# A helical minibinder against restriction endonuclease subunit S

The target is a bacterial restriction endonuclease subunit S, or possibly a single domain of it. The binding site combines two helical stretches, one near the C-terminus, with the N-terminal loop and a neighboring strand.

Target sequence: MSEWKTYKLGEICSDISYGYTESASLETVGPKFLRITDIQYDFISWDKVPYCPITKENHKKYKLEIGDIVIARTGASTGATAIFKDEGIDAVFASYLIRYKIDKEIAYPFYIGQLLKSALWGSYVASIIGGSAQPGANAKQFADFEFPLPDFATQTQIAQILTSLDEK

Starting binder, 68 residues: MKPLKKIILIALFLILLKRADDFVRRYRKAYSSGGPTPEEIKEFIKGFIELEESVEKFAKIIFKLFFR

Predicted starting complex, target first:
């Protein structure tokens, strides 16, 4: 029937980028500035996310789009992930996050978002940080996470099942 | 690392079970804080039906991929 092909996370991404370095502002001076502290839960409280003073050029470069996945690269929450799904939110992401833009011709972003919440991802991250007192990882180390991937229809089915309870 | 197909599906199923547990806890919390409204009761019943359906759908995907 359907054959599962093995990929590395980096192989299913169209772009991998580190975040923008800037001081957050409480004043409405640009887009929302998503930070490592804002992705500690299964949801983002956008009303508590500050703003980013940013040029038009950098705003375009660091803008989050629906389906983009961010991964925390340092601190106690190294390996924490979130997927951007908030229609109507204008956001950029901060330097302690890495953005993994999923190639939608290969993978369904919301399936990958769920996979990166699994215990398999948690185990992988633990193996690359090795119990360090100051945990951290780079974009390549996260991109080397390897997994079998079903066909797109199966990915969509599983993602829809897994997210159906989140809205209740 | 040998094919992780079964392990991936089990890991994803455990996510579903965790979300089901979280949903049940929210229901119990609403009940103990003075009880839900009739509208909330309807929503909880609908949610429990969706939970059962989601678990059944996922189990069928697992069965079809491993036992067909």
């Amino acid at each position: 029937m359907s054959e599962w092909k093995t990929y590395k996370l980096g192989e299913i991404c169209s772009d991998i980028s580190y975040g923008y370095t800037e001081s957050a502002s409480l004043e409405t001076v640009g887009p929302k500035f998503l930070r490592i502290t804002d992705i500690q839960y299964d949801f983002i409280s956008w009303d508590k996310v500050p703003y980013c003073p940013i040029t038009k050029e950098n705003h375009k470069k660091y803008k989050l789009e629906i389906g983009d996945i961010v991964i925390a690269r340092t601190g106690a929450s190294t390996g924490a992930t979130a997927i951007f799904k908030d229609e109507g939110i204008d956001a950029v992401f901060a330097s302690y996050l890495i953005r993994y833009k999923i190639d939608k011709e290969i993978a369904y972003p919301f399936y990958i978002g769920q996979l990166l919440k699994s215990a398999l991802w948690g185990s992988y991250v633990a193996s690359i940080i090795g119990g360090s007192a100051q945990p951290g990882a780079n974009a390549k180390q996260f991109a080397d996470f390897e997994f079998p991937l079903p066909d797109f229809a199966t990915q969509t089915q599983i993602a829809q099942i897994l997210t159906s309870l989140d809205e209740k | 690392m040998k094919p992780l197909k079964k392990i991936i599906l089990i890991a994803l199923f455990l996510i579903l079970l965790k979300r089901a547990d979280d949903f049940v806890r929210r229901y119990r919390k609403a009940y103990s804080s003075g009880g839900p409204t009739p509208e909330e009761i309807k929503e909880f019943i609908k949610g429990f039906i969706e939970l059962e359906e989601s678990v059944e759908k996922f189990a069928k995907i697992i069965f079809k991929l491993f036992f067909r």

In the starting model, binder helix 1 lays Leu4, Ile8, Leu9, Leu12 and Leu16 along a surface that includes target Trp4, Pro148, Tyr111, Leu115 and Leu162. Binder helix 2 runs beside the target's C-terminal helix, from Gln157 to Leu165, and also reaches target Trp4.

Every structure here, and every gain, loss or unchanged result, is a computational estimate rather than a measurement. Each mutant is built from and compared with the parent sequence, meaning the best design up to that point. Substitutions always refer to the binder.

## The face against the target's C-terminal helix

L16M/K64R changes binder Leu16, which rests against target Ile161 and Leu162, and binder Lys64, which has no consistent partner. The predicted binding verdict is that it worsens. The mutant cannot be placed reliably on the target, so its contacts are unknown. A flexible methionine may fill the hydrophobic patch less well than leucine, although the pair does not isolate that effect.

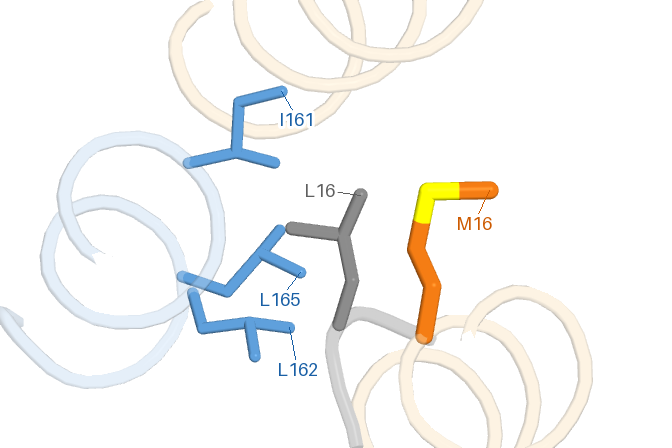
L16M with target Ile161, Leu162 and Leu165, showing the old side chain in gray, the new one in orange and target residues in blue. The close-ups each come from a single predicted structure, whose polar contacts are dashed; only those that persist from model to model count as bonds in the text.

R26A/L51A shortens binder Arg26, which hydrogen-bonds to the backbone of target Lys168, and binder Leu51, which lies against target Leu165. Introduce the pair and what you get is a steep decline in predicted binding. No dependable binding mode emerges. Alanine probably reaches neither partner, and either loss could loosen this end of the interface.

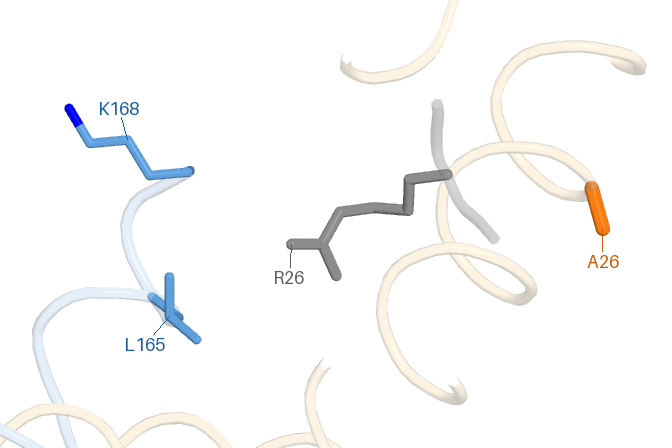
R26A, overlaid on the parent's pose, with target Leu165 and Lys168.

In L12R/R19A, the original binder Leu12 sits among target Tyr111, Gln114 and Leu162. Binder Arg19 hydrogen-bonds to target Gln114 and the Leu162 backbone, touches Leu165 and forms a salt bridge with Asp166. The modelled interface after these substitutions is plausibly far less stable. The binder's placement becomes uncertain, perhaps because a charge enters a largely hydrophobic pocket while a polar anchor disappears.

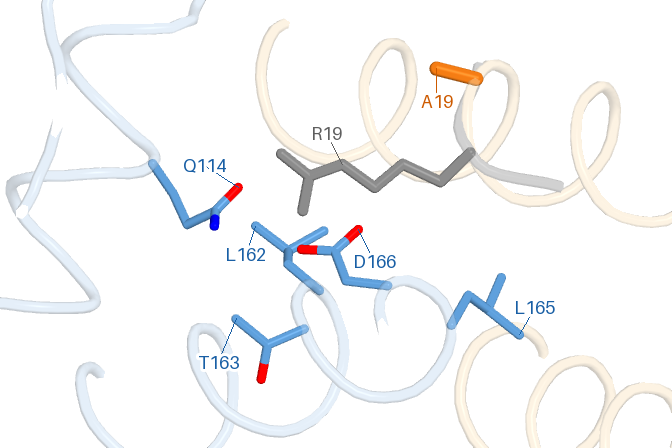
R19A, overlaid on the parent's pose, with target Gln114, Leu162, Leu165 and Asp166.

## The N-terminal end of helix 1

K5Q/I7F alters binder Lys5, which lies along target Trp4, and binder Ile7, which only grazes target Leu120. The computed verdict is that binding holds about steady, and the starting design remains the parent sequence. Binder Gln5 touches target Trp4 and Pro148, and binder Phe7 settles against target Leu120. Elsewhere, binder Asp22 comes close to the similarly charged target Asp42. That repulsion may offset the added packing, or the packing may simply be worth little.

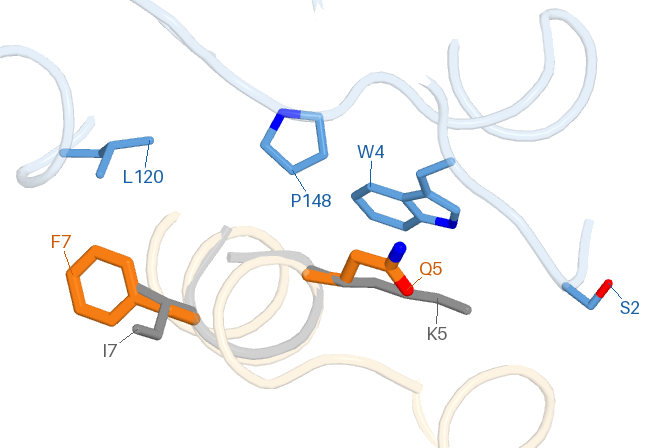
K5Q/I7F with target Ser2, Trp4, Leu120 and Pro148.

## The central pocket and its polar border

R19K/S54Q replaces binder Arg19, with its links to target Gln114, Leu162, Leu165 and Asp166, and binder Ser54, which hydrogen-bonds to target Ser164. Making both changes brings an improvement in predicted binding, and this mutant becomes the parent sequence. Binder Lys19 keeps the salt bridge to target Asp166 and the bond to the Leu162 backbone, though not the bond to Gln114. Binder Gln54 leans on target Ile161 and Ser164. Lysine seems sufficient for the charge pairing while glutamine covers more surface than serine, but neither can be credited alone.

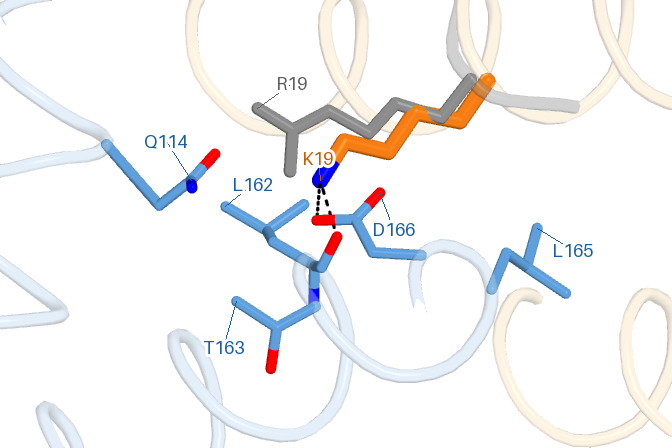
R19K with target Gln114, Leu162, Leu165 and Asp166.

L12R/L16V changes binder Leu12, in the pocket by target Tyr111, and binder Leu16, over target Ile161 and Leu162. The resulting interface is predicted to be much less stable, and the model settles on no clear arrangement. Both mutants carrying Arg12 fare badly, which suggests that the pocket resists a long, charged side chain. Valine may also be too short at binder position 16.

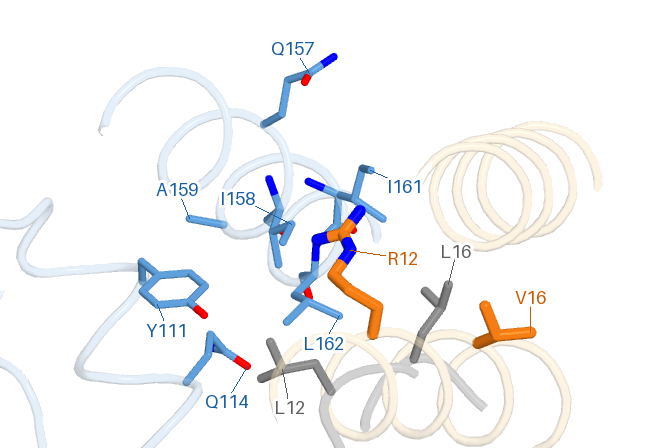
L12R/L16V, overlaid on the parent's pose, with target Tyr111, Gln114, Ile158, Ile161 and Leu162.

K19Y/L65W puts aromatic rings in place of binder Lys19, the partner of target Asp166, and binder Leu65, which touches target Trp4. The verdict on predicted binding is that it worsens sharply. There is no trustworthy complex to inspect. Tyrosine cannot keep the salt bridge, and a bulky binder Trp65 might crowd the target's tryptophan.

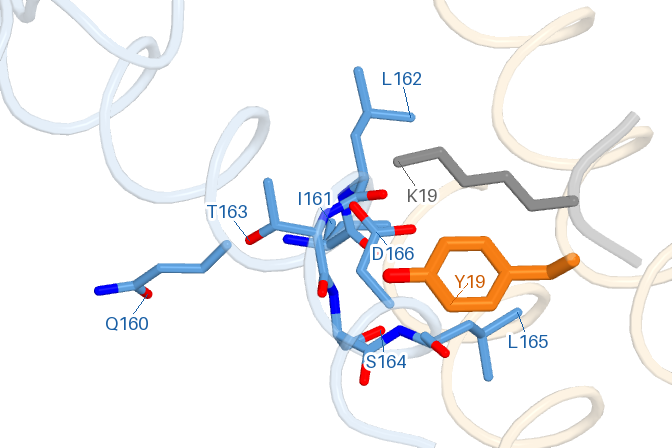
K19Y, overlaid on the parent's pose, with the target stretch from Gln160 to Asp166.

K19L/F58L removes the same salt-bridging lysine along with binder Phe58, which covers target Ile158, Ile161 and Leu162. Introduce these leucines and computed binding falls a long way, again without a well-defined complex. Each uncharged replacement at binder position 19 accompanies a large decline, so the charge probably matters. Each also comes with a second substitution, however, and losing the broad phenyl ring could be costly in itself.

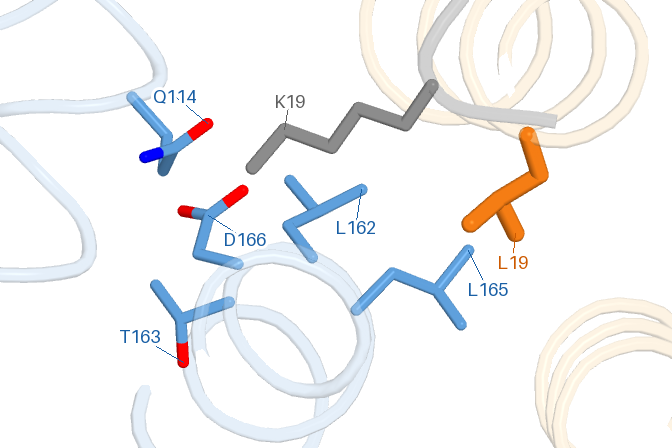
K19L, overlaid on the parent's pose, with target Gln114, Leu162, Leu165 and Asp166.

A11S/L51V changes binder Ala11, in glancing contact with target Ser118, and binder Leu51, against target Leu165. The modelled interface is plausibly more stable afterward, and both substitutions are carried forward. Binder Ser11 only brushes target Ser118, Ala119 and Leu120, while binder Val51 still reaches Leu165. Binder Met1 and Lys5 gain contact with target Pro148, and binder Leu4 with target Leu120, although binder Gln54 leaves target Ile161. The local contacts do not explain the gain, which may come from a small shift in how the binder sits.

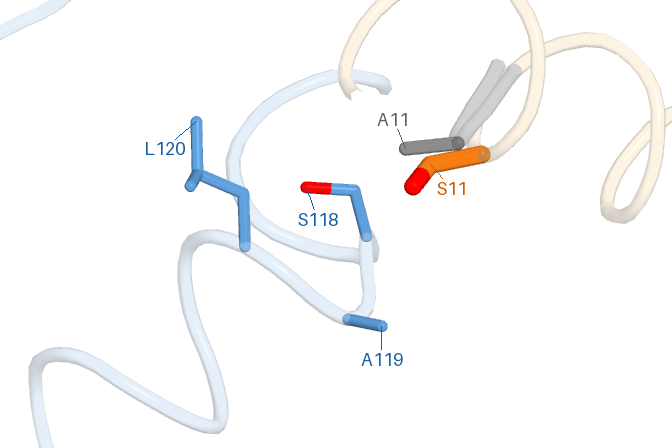
A11S with target Ser118, Ala119 and Leu120.

L12I/Q54S swaps binder Leu12, still among target Tyr111, Gln114 and Leu162, for its isomer. It also reverts binder Gln54, which now hydrogen-bonds to target Ser164 and touches Leu165. Here the computed verdict is much weaker binding. Binder Ile12 meets target Tyr111 and Ile158, and binder Ser54 retains only Leu165. Binder Leu16, Val51 and Phe58 lose target Ile161, Leu165 and Leu162, respectively. Branching nearer the backbone at position 12 may disturb packing across both helices, though the shorter serine could share the responsibility.

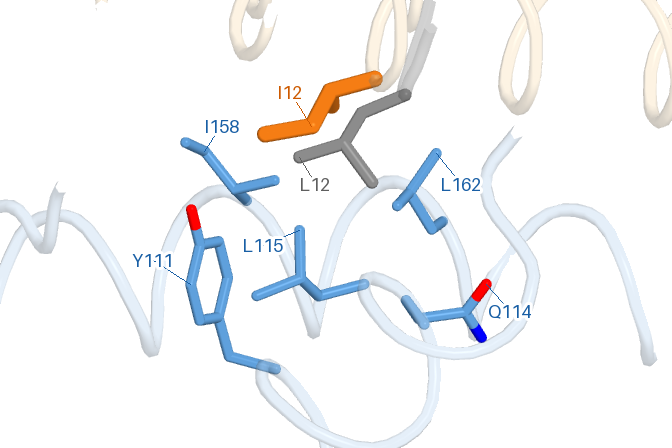
L12I with target Tyr111, Gln114, Leu115, Ile158 and Leu162.

## Around the target's N-terminal loop

K5V/R68W replaces binder Lys5, against target Trp4 and Pro148, and binder Arg68, which skims target Met1. These changes give no real shift in predicted binding, so the parent sequence stays. Binder Val5 keeps the same partners, and binder Trp68 remains peripheral. Binder Leu65 gains target Met1, but other contacts lapse, including binder Ile8 with target Trp4. Since lysine, glutamine and valine all appear workable, binder position 5 is probably permissive.

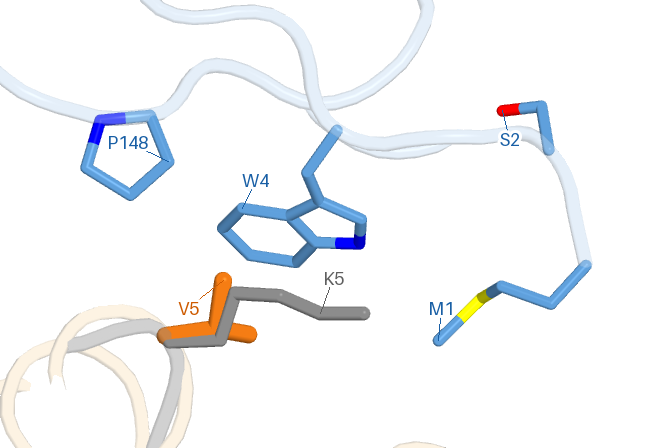
K5V with target Met1, Ser2, Trp4 and Pro148.

K64R/L65E changes binder Lys64, which lacks a lasting target contact, and binder Leu65, which rests on target Trp4. The interface is expected to be more stable, and this mutant becomes the parent sequence. Binder Arg64 hydrogen-bonds to target Thr154. Binder Glu65 stays against target Trp4 and adds a hydrogen bond, presumably to the indole NH. This edge seems to suit long polar side chains that can both pack and bond. The result also points toward L16M as the likelier liability in L16M/K64R.

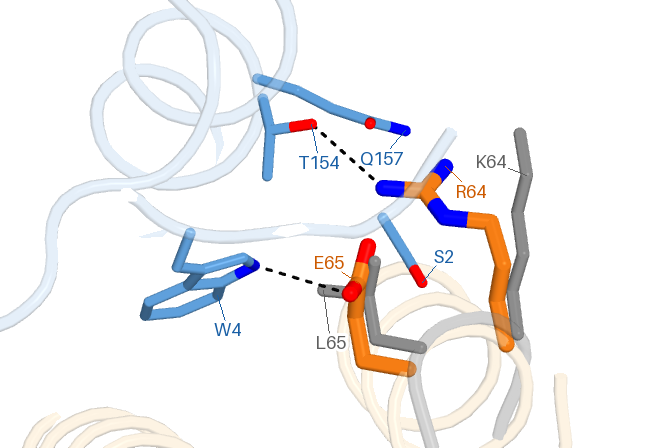
K64R/L65E with target Ser2, Trp4, Thr154 and Gln157.

A20D/E65L alters binder Ala20, which just reaches target Leu165, and reverts binder Glu65, the hydrogen-bond partner of target Trp4. The predicted verdict is a large loss of binding, with no reliable placement. Earlier parents accommodate Leu65, so the missing bond is unlikely to be the whole cause. Binder Asp20 may be poorly tolerated beside the hydrophobic target Leu165.

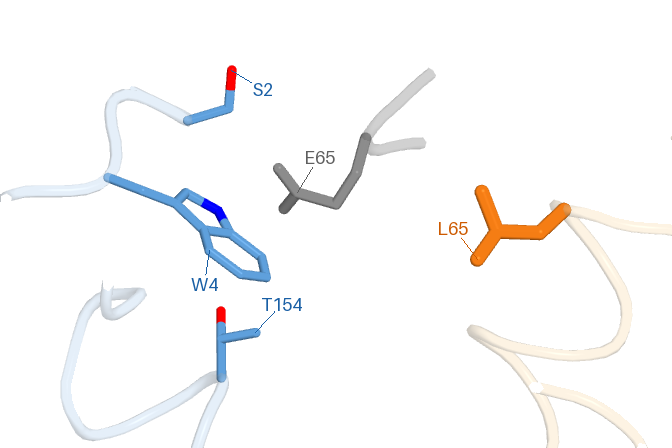
E65L, overlaid on the parent's pose, with target Ser2, Trp4 and Thr154.

## The flank of helix 1

I15L/D22K changes binder Ile15, against target Lys117 and Ser118, and binder Asp22, which has no regular partner. Introduce the pair and predicted binding improves, so both substitutions join the parent sequence. Binder Leu15 contacts target Gln114, Lys117 and Leu162, and binder Lys22 forms a salt bridge with target Asp42. Binder Leu12 trades target Gln114 and Leu162 for Leu115, binder Lys19 gains a hydrogen bond to target Gln114, and binder Gln54 loses its bond to target Ser164. Turning an occasional repulsion into an attraction is a reasonable explanation, although the repacking may contribute as much.

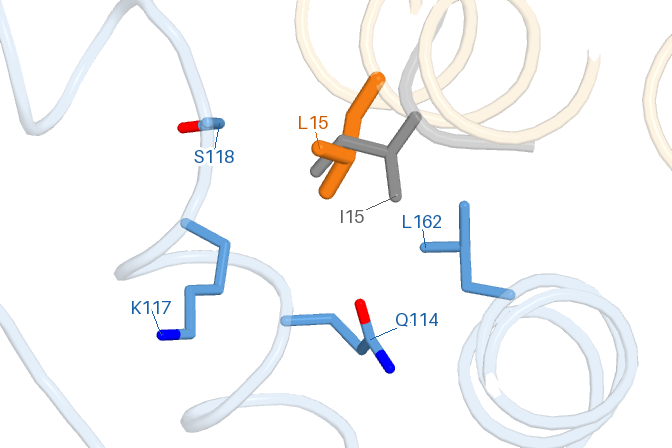
I15L with target Gln114, Lys117, Ser118 and Leu162.

## The tip of helix 1 and the outer face of helix 2

L4A/E56P trims binder Leu4, which lies on target Pro148, and replaces binder Glu56, which makes no sustained target contact. The modelled interface is plausibly less stable. Binder Ala4 scarcely reaches Pro148, and binder Pro56 has no partner. Binder Val51 loses target Lys168, and binder Gln54 loses target Ser164. Proline lacks the backbone NH needed for helical hydrogen bonding, so it may distort helix 2, compounding the reduced packing at position 4.

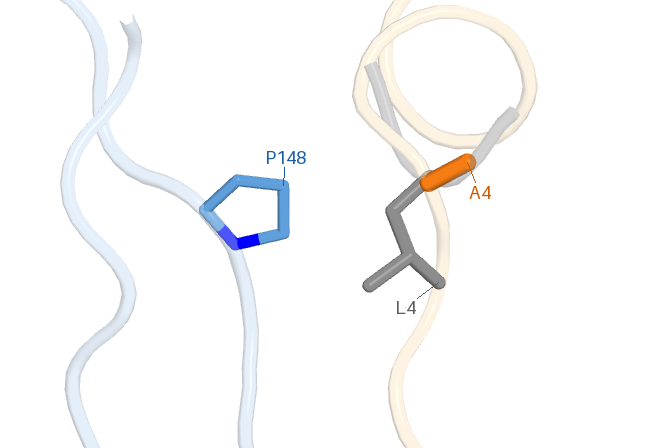
L4A with target Pro148.

P3A/E56P changes binder Pro3 and Glu56, neither of which consistently touches the target. The computed verdict is weaker binding, and the parent sequence is retained. Neither new residue engages the target. Binder Ile8 gains target Phe147 and binder Leu12 regains target Leu162, but binder Val51 again loses target Lys168. The shared Pro56 is the likeliest cause of both declines, though it is never tested alone.

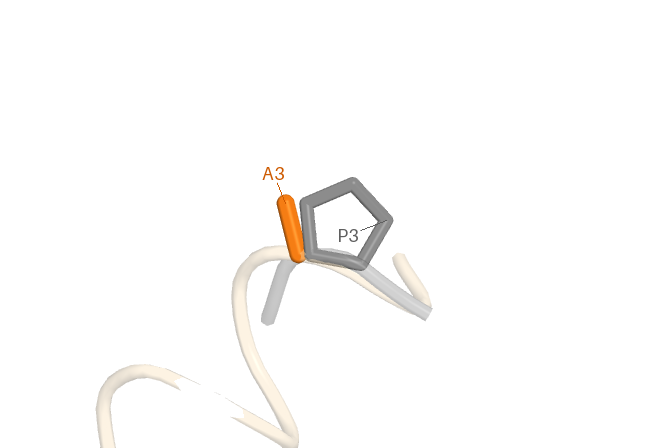
P3A, with no target residue near enough to be drawn.

## The interface as a whole

The best design carries A11S/I15L/R19K/D22K/L51V/S54Q/K64R/L65E. It is predicted to bind far better than the starting design, and its interface is modelled with confidence.

Final binder sequence: MKPLKKIILISLFLLLLKKADKFVRRYRKAYSSGGPTPEEIKEFIKGFIEVEEQVEKFAKIIFREFFR

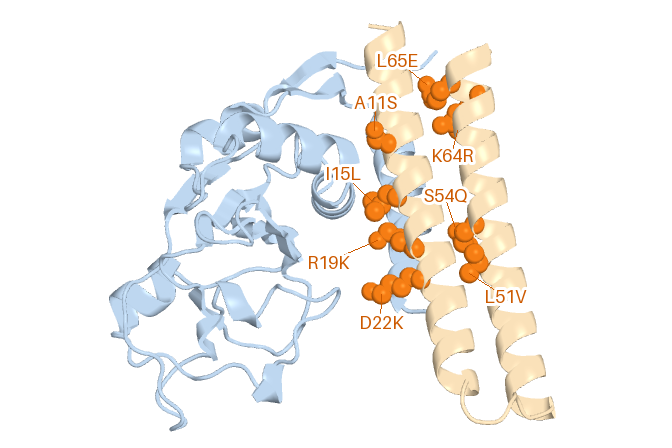
The final complex, with the target in pale blue, the binder in pale orange and side chains that differ from the start as orange spheres.

Because the substitutions come in pairs, preferences at single positions remain inferences. The predictions favor a continuous hydrophobic face. Binder Leu4, Ile8 and Leu9 cover the patch around target Trp4 and Pro148, and binder Leu12 fits beside target Tyr111 and Leu115. Binder Leu15, Leu16, Val51, Phe58 and Ile61 line the target's C-terminal helix, supported by the longer polar side chain of binder Gln54.

Around that face, the predictions favor complementary charges and hydrogen bonds. Binder positions 19 and 22 suit positive side chains facing target Asp166 and Asp42, while binder Arg26 and Glu50 hold target Lys168. At the other end, binder Arg64 bonds to target Thr154 and Gln157, and binder Glu65 to target Trp4.

Larger aromatics at binder positions 7 and 68 bring no evident predicted benefit. The models argue against arginine or isoleucine at binder position 12, replacing Leu16, removing the charge at 19, placing an acid at 20, shrinking Phe58, cutting contact residues back to alanine, and putting proline within helix 2.